# Shaping a minibinder interface on MsrB

The target is peptide methionine sulfoxide reductase MsrB from Methylibium petroleiphilum, an enzyme that repairs oxidized methionine.

Target sequence: MSSTDDKPRKVQKTEAEWRAQLDPMQFEVTRHGATERAFTGKYADHWQEGVYHCVGCNAPLFDSGTKFDAGCGWPSYFQPLRGEIIDRVVDRSHGMVRVEVRCQDCGAHLGHVFPDGPEPTGERYCINSASLGFEPRK

Starting minibinder, 91 residues: MSFDEVVKEAIERAIRESPVKFKSLGASITGYNGDDKIIELIFRDENGEVLSPFVSVPLSEKDSVIKEIREARKNGKKKFNKLLEELLKKQ

The site is mostly loops, with a few strand residues. It includes target F39, F68 to C72, W74, G95 to R98, F114 to G117, G122 and R124. The binder faces it with a β-sheet and its second helix.

Nothing is measured in a lab: the structures are predicted, and every effect is judged from the computed interface. Each design is built on the reference, meaning the best design so far. Residues belong to the binder unless marked as the target's.

## The first strand and the second helix

The first design is S28R/T30A, both on the first strand. S28 only grazes target A70, C72, D116 and R124, while T30 lightly meets target M96, R98 and F114. The pair is predicted to be harmless, with no real gain, so the start remains the reference. R28 rests against target C72 and R124, and I29, I38 and I42 gain packing. However, R28 brings its positive charge near target R124, and R73 loses its salt bridge to target D116, so gains and costs may cancel.

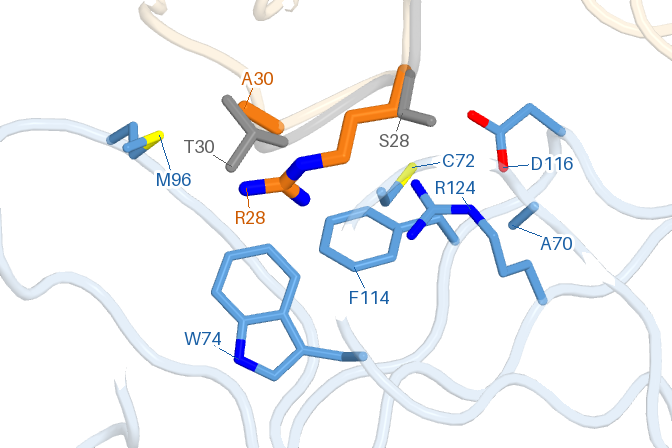
S28R/T30A near target C72, M96, F114, D116 and R124, with old side chains gray, new ones orange and target residues blue. Only one of the repeated predictions is pictured each time, with dashes for its possible hydrogen bonds; the text goes by what most predictions agree on, which may be fewer bonds.

I69A/R70Y changes the second helix, where I69 leans on target D116 and R70 hydrogen-bonds to the backbone of target P115, G117 and G122. This is predicted to be very harmful, and the binder can no longer be placed reliably. Tyrosine cannot reproduce arginine's fan of hydrogen-bond donors, which is a plausible cause, though the smaller residue at 69 may contribute.

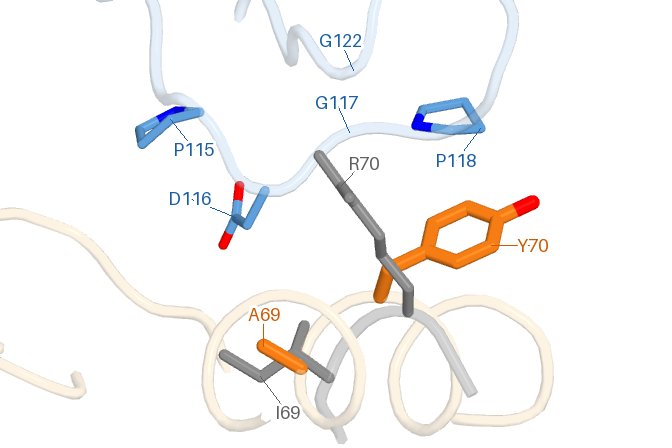
I69A/R70Y with target P115, D116, G117 and G122.

S28Y/R70I puts a ring in place of the serine beside target C72 and R124, and isoleucine in place of the arginine that reaches the target's P115 loop. The prediction is strongly harmful, with no dependable complex to inspect. An isoleucine side chain makes no hydrogen bonds, and tyrosine may crowd its neighbours, so either swap could be responsible.

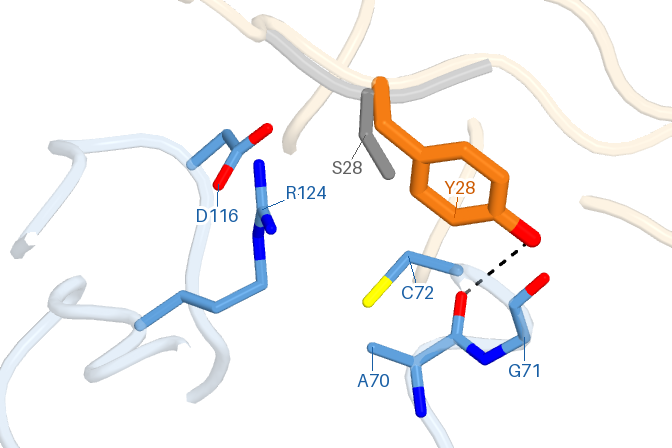
The S28Y swap beside target A70, C72, D116 and R124.

K77W alters a loop residue that just brushes target G71. It is predicted to be harmless, and the reference stays. The tryptophan only skims target A70, which probably leaves too little of its ring buried to matter. New packing of Y32 on target V97 and R70 on target D116 brings no clear benefit.

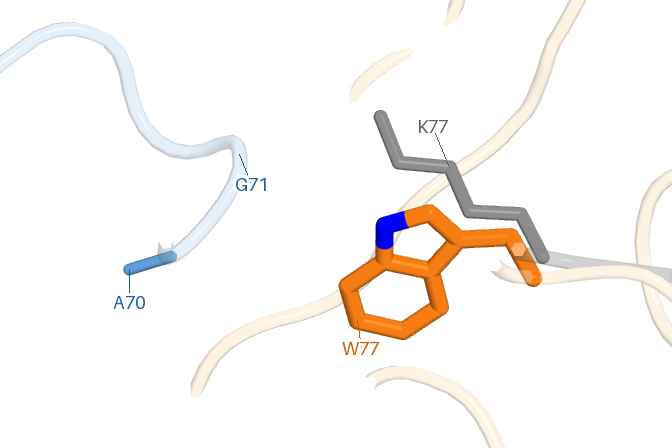
K77W next to target A70 and G71.

T30A now appears alone, trimming the threonine that lies loosely against target M96, R98 and F114. The swap comes out as harmless in the prediction and is not kept. Alanine has the same faint contacts. I29, I38 and I42 gain packing on target F114, M96 and C72 respectively, while I66 leaves target P115, suggesting a small shift with no net gain.

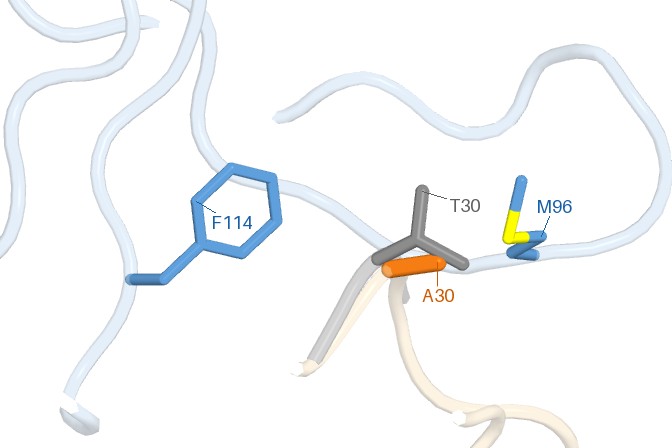
T30A with target M96 and F114.

S28T adds a methyl group to the serine at the edge of target A70, C72, D116 and R124. It is predicted to be severely harmful, leaving no trustworthy placement. Threonine branches close to the backbone and might fit poorly in this version of the interface. Size alone is an unlikely reason, since arginine is tolerated here alongside T30A.

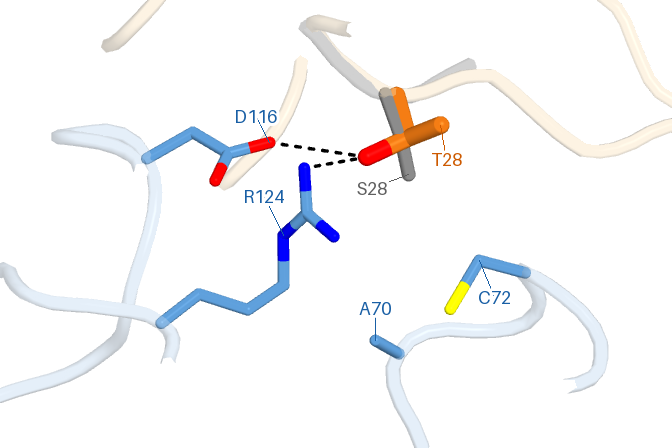
S28T among target A70, C72, D116 and R124.

I29V/K77W combines a shorter strand residue with the loop swap near target G71. I29 sits against target P115 and D116, and its backbone hydrogen-bonds to target D116 and R124. Together the swaps are predicted to be helpful, and this design becomes the reference. V29 keeps the backbone bonds and the packing on target D116, I69 eases away from that aspartate, and W77 hardly reaches target A70. Since K77W alone changes little, valine or the combination probably accounts for the gain, but the contacts do not show why.

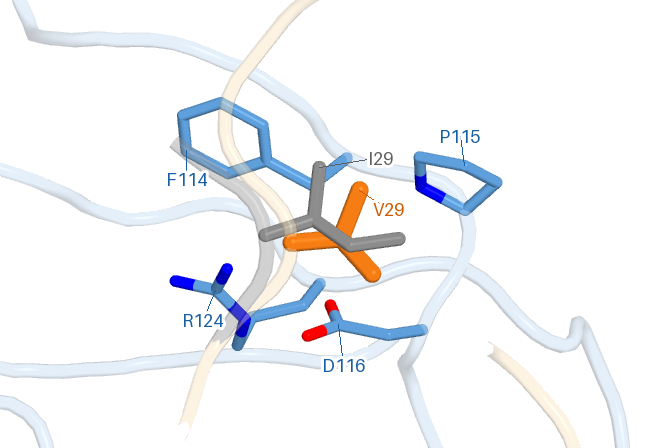
The I29V swap with target F114, P115, D116 and R124.

## Around target D116 and M96

R73L replaces a helix arginine that lies against target F68 and A70, hydrogen-bonds to the backbone of target A70 and D116, and forms a salt bridge with the latter. The predicted effect is very harmful, and the binder's position becomes uncertain. Leucine removes a like-charge approach to target R124, but losing the polar network apparently costs far more.

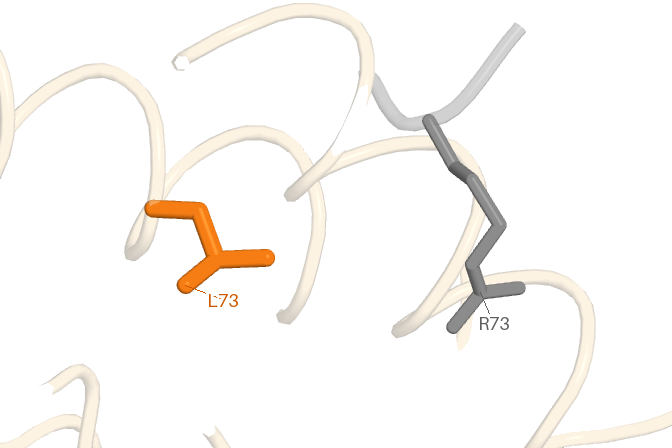
R73L, with the old binder overlaid on the new pose and no target residue near enough to draw.

In G31W/I69K, the strand glycine has only glancing contact with target M96, V97 and R98, as the helix isoleucine now does with target D116. This design is predicted to be highly harmful and yields no reliable complex. Tryptophan may obstruct the neighbouring backbone pairing of Y32 with target V97, or lysine may unsettle the helix's packing. The two effects cannot be separated.

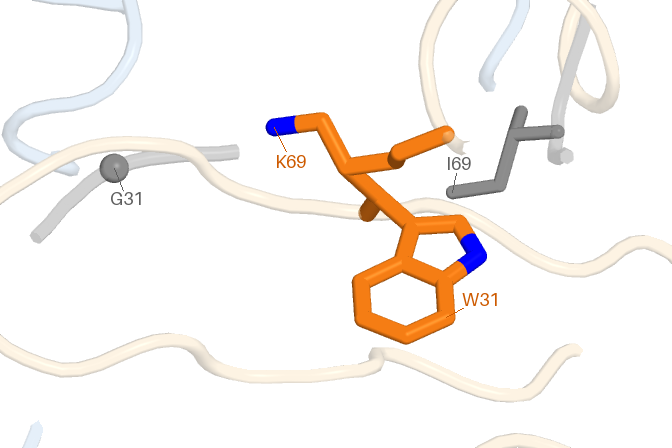
G31W/I69K, with the old binder superimposed on the new pose and no target residue within drawing range.

V29G/R44S removes the valine side chain from against target D116 and shortens the second-strand arginine that rests on target F39. Modelling finds the pair very harmful, with no convincing pose. Glycine can still make backbone hydrogen bonds, but it offers little packing and may loosen the strand. The lost arginine contact is another candidate.

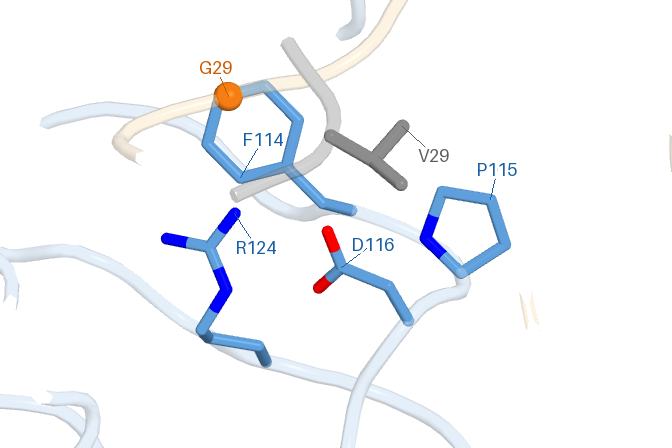
The V29G swap near target F114, P115, D116 and R124.

T30A is next made on the I29V/K77W reference, where T30 still only grazes target M96, R98 and F114. Here it is predicted to be helpful, and it joins the reference. A30 has the same light contacts, so they do not explain the gain. Perhaps the smaller side chain lets the strand settle better once its neighbour is also smaller, which would fit its lack of effect in the starting design.

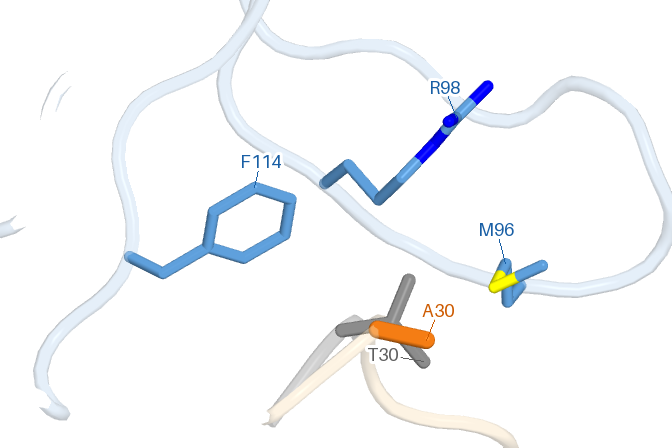
T30A with target M96, R98 and F114.

V29D introduces a charge where valine now lies against target F114 and D116, with its backbone bonded to target D116 and R124. The swap is predicted to be helpful and is carried forward. D29 preserves those contacts and adds target P115, while Y32 and N33 gain packing on target V97 and G95. An acid beside target D116 might seem unfavorable, but nearby target R124 may offset the charge, and closer seating of the strand could explain the benefit.

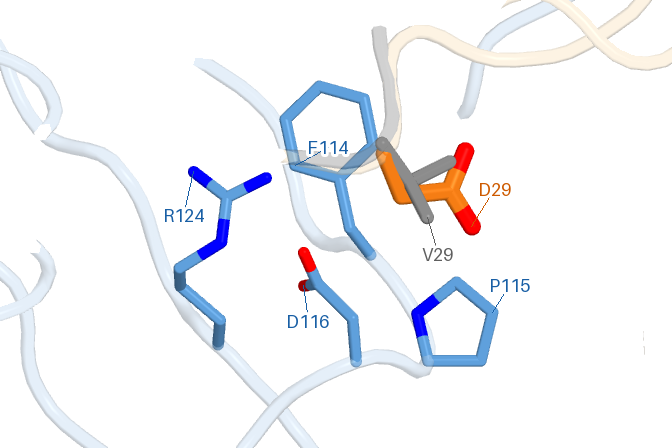
V29D against target F114, P115, D116 and R124.

## Across the binder's sheet

R44S, on its own, shortens the arginine lying on target F39. The prediction is harmless, and the reference is unchanged. Serine makes no lasting target contact, and F54 also leaves target M96. I42 and V50 still cover target F39, which may be enough. This points toward glycine as the problem in V29G/R44S, although the backgrounds differ.

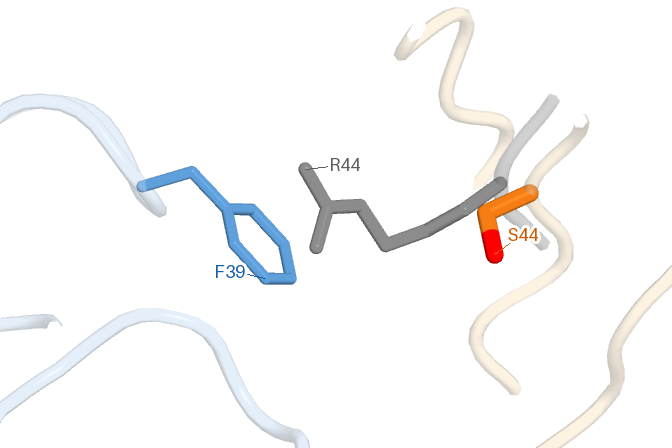
R44S beside target F39.

I15L/S28T pairs a first-helix position that has no consistent target contact with the serine skimming target C72, D116 and R124. These swaps are predicted to be harmless and are not adopted. L15 stays off the interface, while T28 packs against target R124. The contrast with S28T in the starting design suggests that the changes at 29 and 30 make room for threonine, though compensation by I15L cannot be excluded.

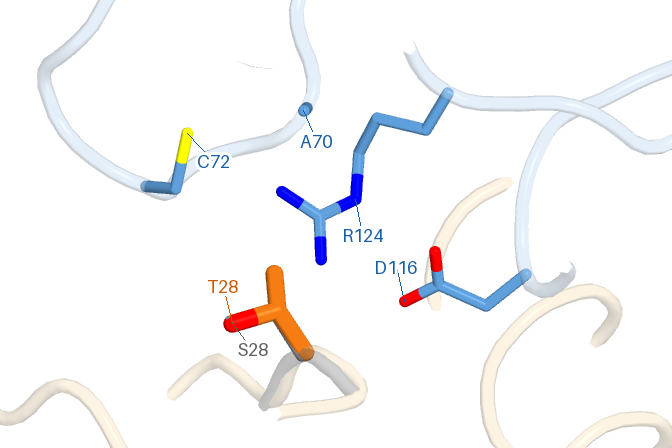
The S28T swap with target A70, C72, D116 and R124.

D29V/K37I restores valine where aspartate meets target F114, P115 and D116, and replaces a second-strand lysine with no regular target partner. Overall this is predicted to be harmless, so the reference stands. V29 retains the backbone bonds but loses target P115, and I37 finds no steady contact. Y32, N33 and R70 also lose some packing. K37I might offset a cost of the reversal, or aspartate's advantage may depend on context.

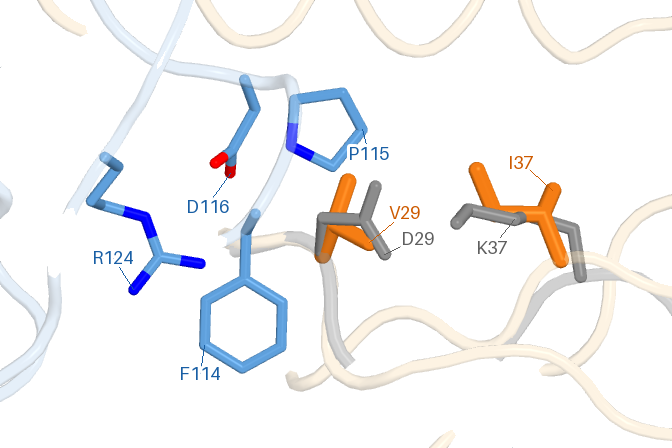
D29V/K37I with target F114, P115, D116 and R124.

F54S removes a fourth-strand ring that sits on target M96. It too is predicted to be harmless and is left out. Serine has no stable contact with the target, and D29 loses its packing on target P115. I38 remains against target M96, which may make the ring dispensable.

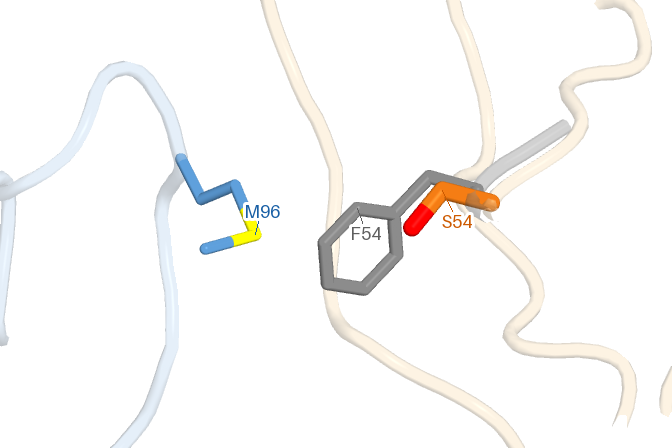
F54S near target M96.

## The interface as a whole

The best design carries I29D/T30A/K77W. It is predicted to be far better than the start, and its interface is modelled with confidence.

Its sequence: MSFDEVVKEAIERAIRESPVKFKSLGASDAGYNGDDKIIELIFRDENGEVLSPFVSVPLSEKDSVIKEIREARKNGWKKFNKLLEELLKKQ

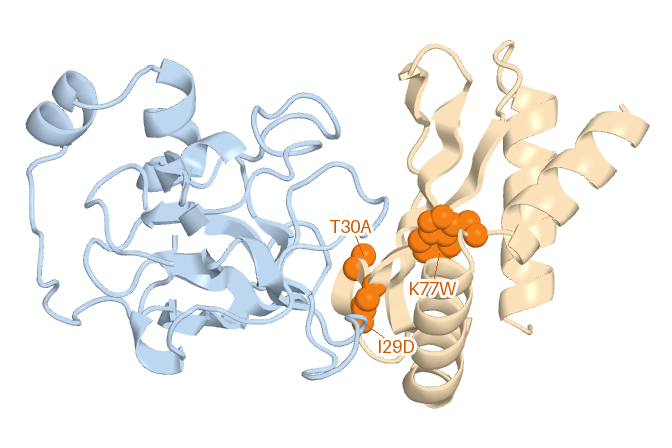
The whole complex, with the target pale blue, the binder pale orange and side chains that differ from the start as orange spheres.

The predictions favor a first strand that engages through its backbone, with position 29 bonded to target D116 and R124 and Y32 paired with target V97. Aspartate or valine suits 29, and alanine at 30 helps once I29V/K77W is present. Serine is the safer choice at 28, where tolerance of threonine depends on the surrounding sequence.

On the second helix, they favor arginine at both 70 and 73. R70 bonds to the backbone of target P115, G117 and G122, while R73 links target A70 and D116. The evidence is more direct for R73, since R70 is only changed alongside other swaps.

I38, I42 and V50 supply hydrophobic packing on target M96, C72 and F39, though none is swapped here. R44 and F54 can each become serine at little predicted cost, and W77 shows no benefit alone. The predictions argue against replacing either helix arginine with a hydrophobic residue and, on the weaker evidence of paired swaps, against glycine at 29, bulky rings at 28 or 31, and alanine or lysine at 69.